# Mutating a minibinder against PhnG

The target is PhnG, a phosphonate C-P lyase system protein from Paenibacillus sp. SYP-B3998: MNMRERTEIAATVPESIWGSWKQRIEALGTIEVIHPASMGLVMMKAEESVAKEVFHVGEILTTDATLTLDGVLGYGIVMGNHPDKAFTFALLDALYHSTDKKWIITKQGIDAELMRQAEEQKQQKQRHYQLIKRTMVNFEVMDAE

The starting design is a 78-residue minibinder: GLSNKRELTFEVPTDDGEVEVTVAIDFAKDDASATADNVPAEAELRDGRLTVDVNGTVYIFDLSGVRNSPFPVYFVAR

Predicted complex (target, then binder):
């Protein structure tokens, strides 16, 4: 699993899965918080279509955190007010950039957990789609009556 | 009027200090690109989801509501 695939799945999983993994990481390594999770803004600009002028159109509200794991830098940023998620992403960033062999089993366990979560979410979406599809067909039959 | 082009700018920490990341977005082409000084940067826009990779660190922004707004400022209420 590459970094993009991991981050995309991690963005969708419940934050509750991370508690035991954080404990296992803290047992094997040292986390130093450089910048605790805090709210921030990401600036957005747009171009006016006729004059081609660039101007500010707004900001994206974010939560971001910075830390090290055994001196390896990690940075996490998420949209909205999600301090635990920002910390989790920063920790994952540091963990997966580490080359220390002590993390091999931890990384394998996290990858397996994320793959299991992604499959569960896929199955839940398929069940929900089948329910919606049946409701739409029943609605169409009722309207035709 | 407002074009389909957007630009995001944010800073990310690296071992050598903070690096400014600029992401150019074109909603009409469903396309994005990223630049950052002295580090690799890539971006992808897919179904309103922006994915940015800066030196192996991945950032995700959900821009699905931005395309249809002349002033797409999204503040999440608390």
């Amino acid at each position: 699993m590459n970094m993009r695939e991991r981050t995309e799945i991690a963005a969708t999983v419940p934050e509750s899965i991370w508690g035991s993994w954080k404990q296992r990481i803290e047992a094997l390594g040292t986390i130093e918080v450089i910048h605790p999770a805090s709210m921030g803004l990401v600036m957005m600009k747009a171009e006016e279509s006729v004059a081609k002028e660039v101007f500010h159109v707004g900001e994206i509200l974010t939560t971001d955190a910075t830390l090290t794991l055994d001196g390896v830098l990690g940075y996490g940023i998420v949209m909205g007010n999600h301090p635990d998620k920002a910390f989790t992403f920063a920790l994952l960033d540091a963990l997966y950039h580490s080359t220390d062999k002590k993390w091999i089993i931890t990384k394998q366990g996290i990858d397996a957990e994320l793959m299991r979560q992604a499959e569960e979410q896929k199955q839940q979406k398929q069940r929900h789609y089948q329910l919606i599809k049946r409701t739409m067909v029943n609605f169409e039959v009722m309207d035709a009556e | 009027g407002l074009s389909n082009k957007r630009e995001l700018t944010f800073e990310v920490p690296t071992d050598d200090g903070e690096v400014e990341v600029t992401v150019a977005i074109d909603f009409a082409k469903d396309d994005a690109s990223a630049t950052a000084d002295n580090v690799p940067a890539e971006a992808e826009l897919r179904d309103g989801r922006l994915t940015v990779d800066v030196n192996g660190t991945v950032y995700i922004f959900d821009l699905s509501g931005v395309r249809n707004s002349p002033f797409p400022v999204y503040f999440v209420a608390r």

The site includes a target strand running through V42 to E48, neighbouring strand residues such as V57, I60 and Y75, and helical residues including R4 and D93. The binder's first strand pairs with the target's backbone, while its sixth lies against target T7, Y75 and M79.

All structures and changes in binding here are computed, not measured. Each variant mutates the binder and is compared with the incumbent, the best design so far.

## 1. E11→Q + R78→G

Predicted binding is essentially unchanged, so the starting design remains the incumbent. Position 11, on the first strand, only grazes target Y75 with either residue. The binder's terminal R78 has no stable contact to lose, and glycine merely brushes target G80 and H82.

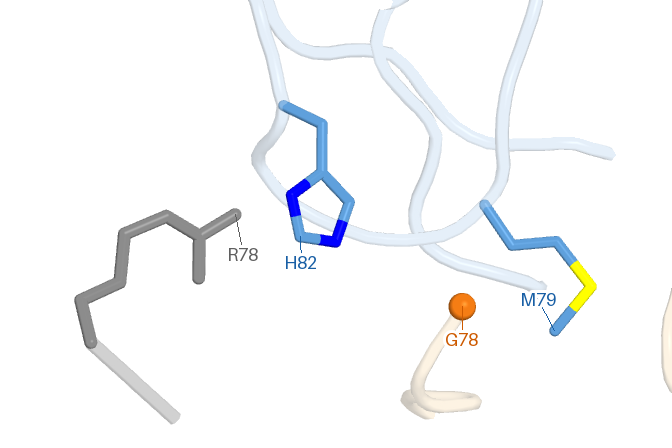
R78→G near target M79 and H82, with the old binder overlaid on the new pose: old side chain gray, new orange, target residues blue. Throughout, dashed lines are the polar contacts of just the one model drawn; only those that persist from model to model count as bonds in the text.

## 2. R6→F + E11→L

This pair comes out level in the prediction and is dropped. On the first strand, phenylalanine covers target M44 and A46 as arginine did, suggesting that this contact needs no charge. Leucine still only skims target Y75. A backbone hydrogen bond to target E47 shifts from binder S3 to K5.

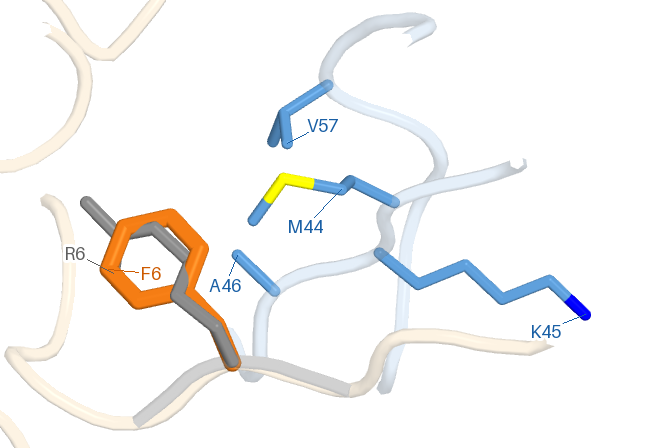
R6→F beside target M44, K45, A46 and V57.

## 3. L2→N + P13→M

The modelled interface deteriorates sharply, leaving no reliable pose. In the incumbent, L2 in the opening loop rests against target A46 and V57, and P13 in the first strand meets target T66 and Y75. Putting a polar amide on a hydrophobic patch or giving up proline's rigidity could each be responsible.

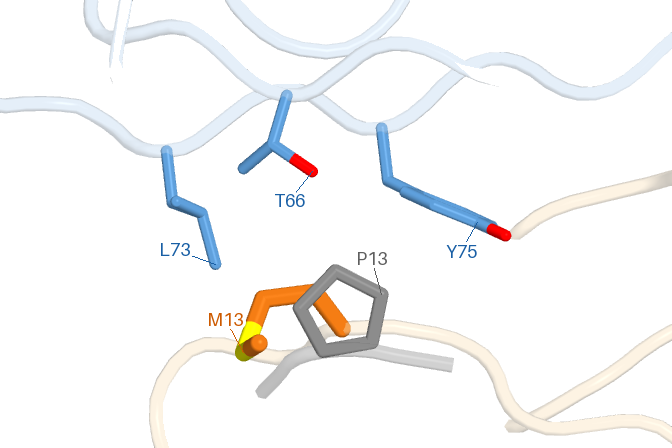
P13→M with target T66, L73 and Y75.

## 4. G1→D + V73→T

Predicted binding is about the same, and the incumbent stays. Binder residue 1 bonds to target E48 and S49 through its backbone, which aspartate can do equally well. Threonine in the loop at 73 gives up only a marginal contact with target E59.

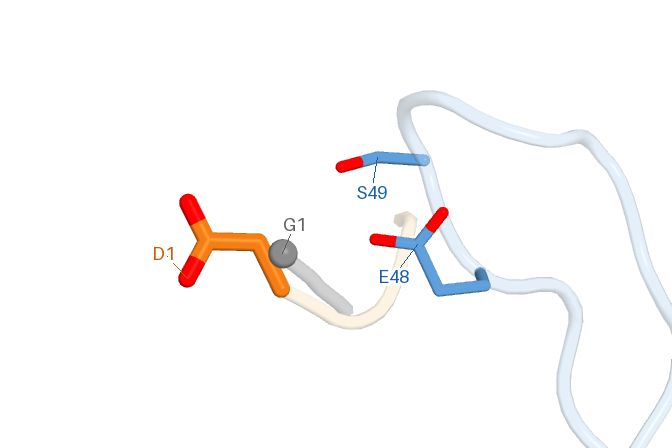
G1→D next to target E48 and S49.

## 5. L8→Y + T9→F

The variant falls far behind in the prediction and cannot be placed with confidence. The incumbent's L8 nestles among target V42, M44 and I60, while T9 pairs with the backbone of target M43. Tyrosine may be too large and polar for that hydrophobic cluster, although phenylalanine could share the blame.

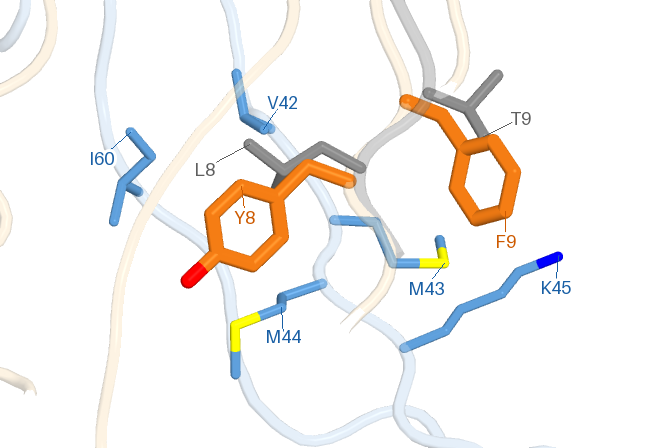
L8→Y and T9→F with target V42, M43, M44, K45 and I60.

## 6. L8→A + E44→M

Predicted binding is much weaker, with no dependable pose. Alanine lacks the reach to fill leucine's place among target V42, M44 and I60. Methionine on the binder's fourth strand also removes the charge that paired with target R4, so the two costs cannot be separated.

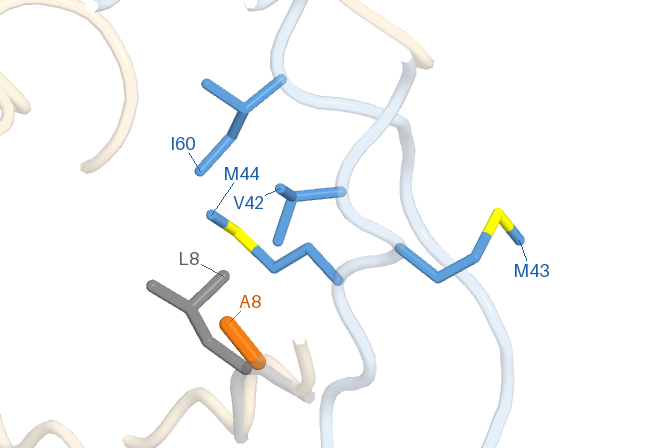
L8→A with target V42, M43, M44 and I60.

## 7. V12→L + T51→W

The prediction barely moves, and neither mutation is kept. Leucine retains valine's contact with target Y75, and tryptophan on the fifth strand lies against target R4 as threonine did. The extra bulk finds no new partners.

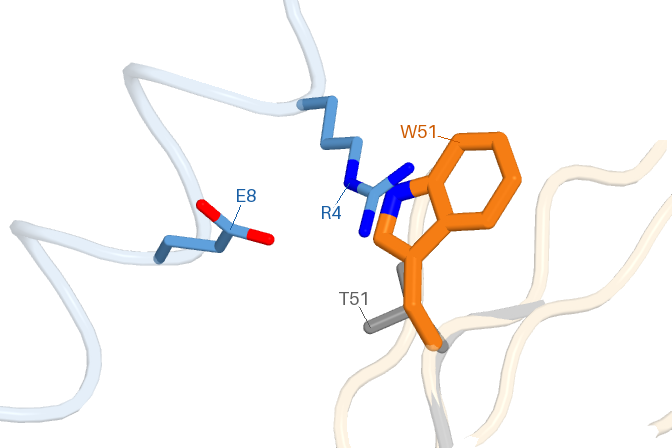
T51→W near target R4 and E8.

## 8. E11→T + T51→S

The modelled interface improves, making this the new incumbent. The contacts do not explain why: threonine still only grazes target Y75, and serine loosens the contact with target R4 while brushing E8. Threonine's preference for strands might help, but neither mutation is tested alone.

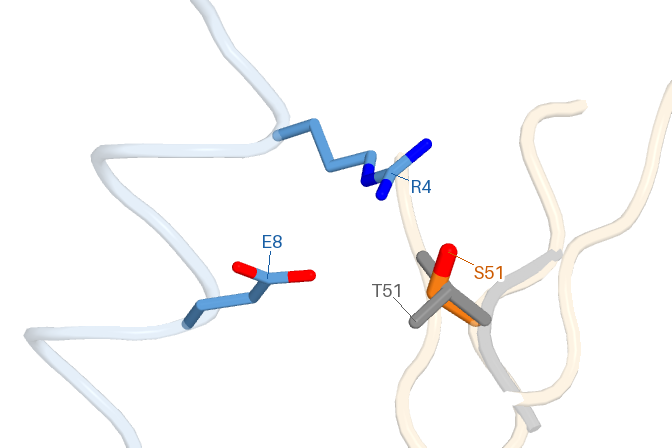
T51→S near target R4 and E8.

## 9. T11→I + R78→K

This variant is predicted to bind more weakly and is discarded. Isoleucine stays at the fringe of target Y75, and neither residue at 78 holds a lasting contact. Binder E42 even gains a salt bridge to target R4, so the decline has no evident cause.

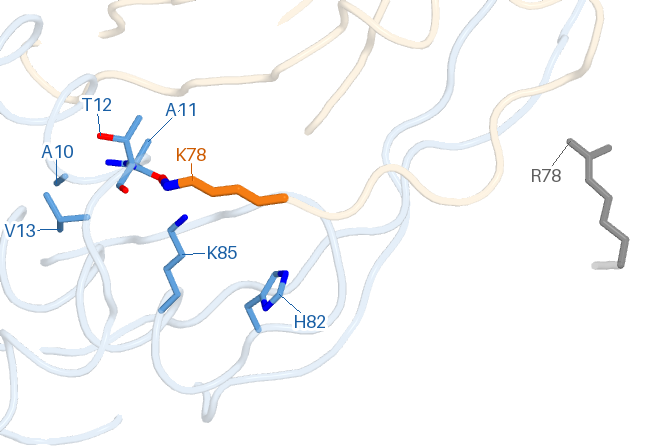
R78→K, with the old binder overlaid on the new pose, and target A10 to V13, H82 and K85.

## 10. R6→Y + P13→V

Predicted binding holds roughly steady, leaving the incumbent in place. Tyrosine keeps the contacts with target M44 and A46, and valine keeps proline's with target Y75, so proline seems dispensable. Binder G1 loses its hydrogen bonds to target E48 and S49 without a clear net penalty.

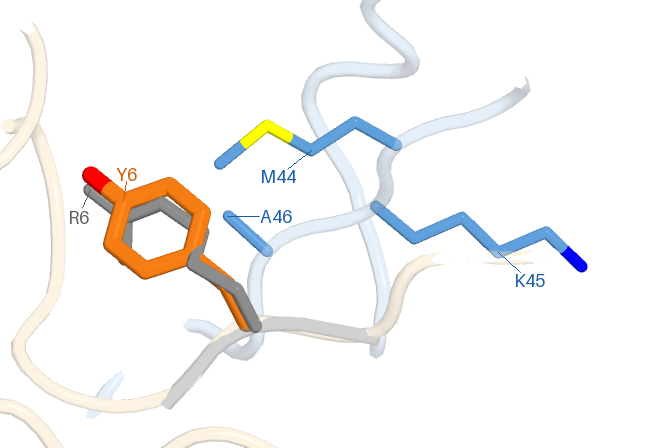
R6→Y against target M44, K45 and A46.

## 11. L8→A + D62→L

Predicted binding is greatly reduced, and again no trustworthy pose emerges. D62, on the sixth strand, has only a slight contact with target M79 in the incumbent. Since every variant replacing L8 has fared this way despite different partner mutations, the likeliest cause is losing leucine's fit against target V42, M44 and I60.

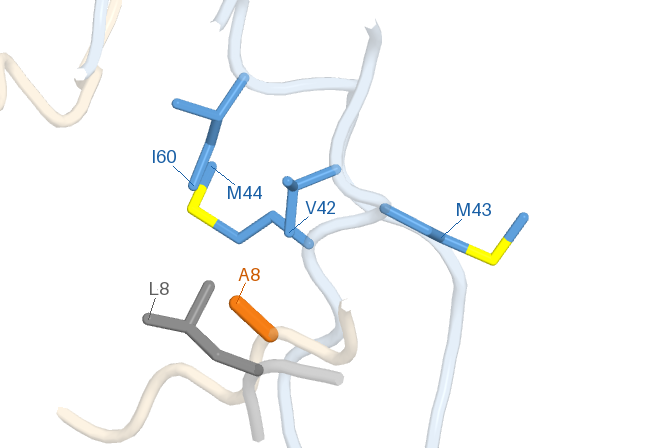
L8→A amid target V42, M43, M44 and I60.

## 12. E42→D + V66→F

The design comes out ahead in the prediction and becomes the incumbent. Aspartate on the fourth strand forms a salt bridge with target R4, where glutamate had no stable partner, while binder E44 loses its own. In the binder's helix, valine touched target M44, whereas phenylalanine also reaches I60, plausibly filling out the cluster around binder L8. New hydrogen bonds link binder S3, S51 and N55 to target E47, R4 and H97, respectively. Either mutation could drive the gain.

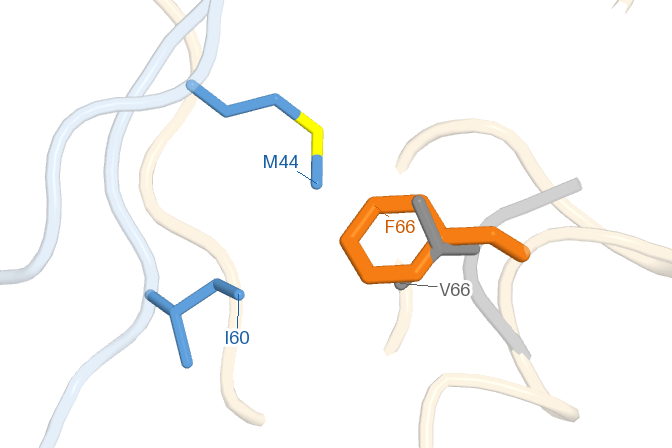
V66→F against target M44 and I60.

## 13. Y74→K + R78→L

The modelled interface deteriorates, and the pair is rejected. In the present incumbent, both loop residues engage the target. Y74 pairs with the backbone of target L61 and leans on M79. R78 lies along target H56 and V57, bonds to the V57 backbone and forms a salt bridge with E59. Neither replacement keeps a stable contact, which probably accounts for the loss.

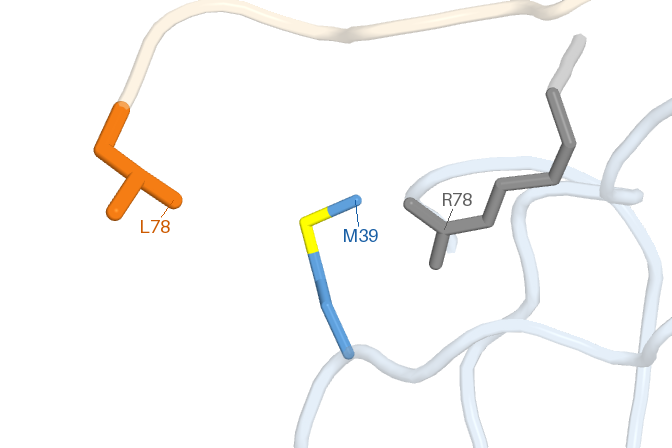
R78→L, with the old binder overlaid on the new pose, and target M39.

## 14. R6→Y + V58→W

Predicted binding is weaker, so the incumbent stands. Tyrosine again covers target M44 and A46, and binder G1 again loses its hydrogen bonds, both tolerated in variant 10. Suspicion therefore falls on tryptophan in the sixth strand. It meets target M3, R4 and T7 just as valine did, but may crowd that helix.

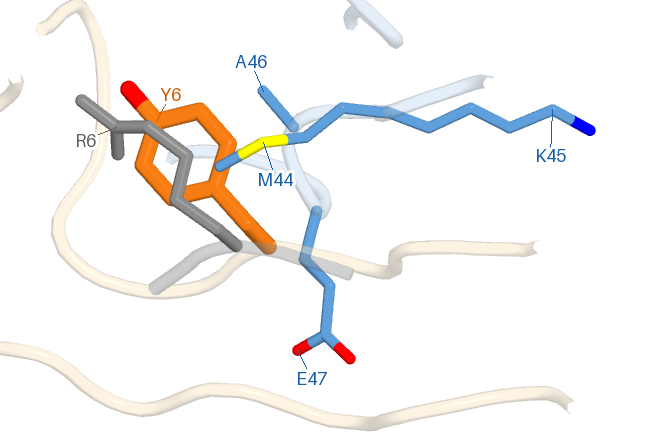
R6→Y alongside target M44, K45, A46 and E47.

## 15. G1→F + T9→Y

These mutations come out behind in the prediction and are not kept. Both preserve their backbone bonds, and tyrosine adds contacts with target M43 and K45. Binder V76 loses contact with target L61, but the contacts offer no clear explanation.

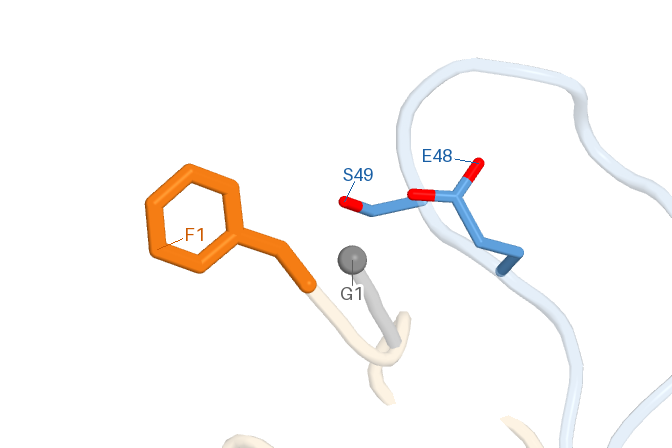
G1→F next to target E48 and S49.

## 16. E44→K + T57→S

Predicted binding is stronger, and this variant takes over as incumbent. Lysine removes a negative charge near target E8 and lies against target R4, although that also brings like charges together. Serine on the sixth strand keeps the hydrogen bond to target D93 with less surface contact. Binder D42 and S51 both gain contact with target R4, so a better arrangement around that arginine may be the reason.

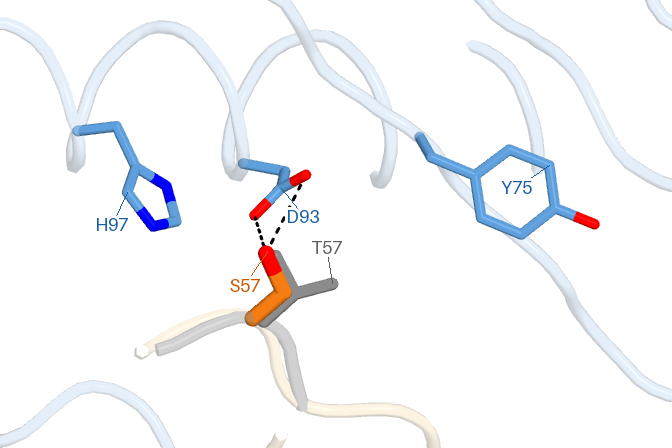
T57→S with target Y75, D93 and H97.

## The final design

The best design is variant 16, which has a confidently modelled interface and is predicted to bind far more tightly than the start: GLSNKRELTFTVPTDDGEVEVTVAIDFAKDDASATADNVPADAKLRDGRLSVDVNGSVYIFDLSGFRNSPFPVYFVAR

It carries E11→T + T51→S + E42→D + V66→F + E44→K + T57→S.

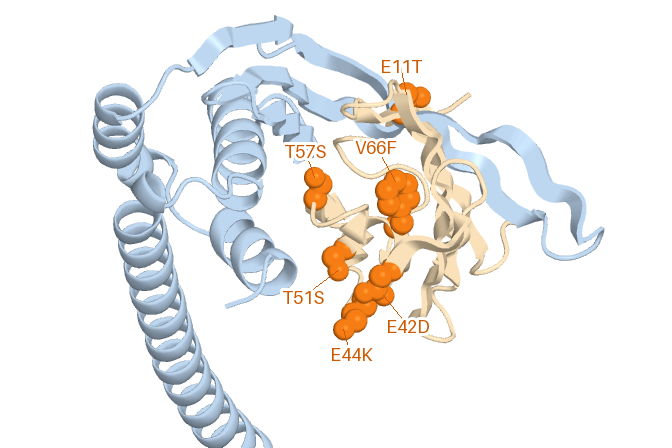
The final complex, target pale blue and binder pale orange, with side chains that differ from the start as orange spheres.

## What this target wants

The predictions favor backbone pairing along two target segments: M43 to S49 with the binder's N-terminal region, and V57 to L61 with its C-terminal tail. Between them, target V42, M44 and I60 call for hydrophobic side chains, with leucine at binder position 8 and phenylalanine at 66. Binder L2, Y74 and R78 appear worth keeping, the last for its salt bridge to target E59.

Around target R4, the favored binder combination is D42, K44 and S51, with a compact valine at 58 and a hydroxyl at 57 for target D93. These preferences come from paired mutations, so individual contributions remain uncertain.

The predictions argue against shrinking or enlarging binder L8, and against replacing the tail's contact residues. Large aromatics at binder positions 1, 6, 9, 51 and 58 appear only in variants with no predicted gain; the one in an improved design, F66, extends into the hydrophobic cluster.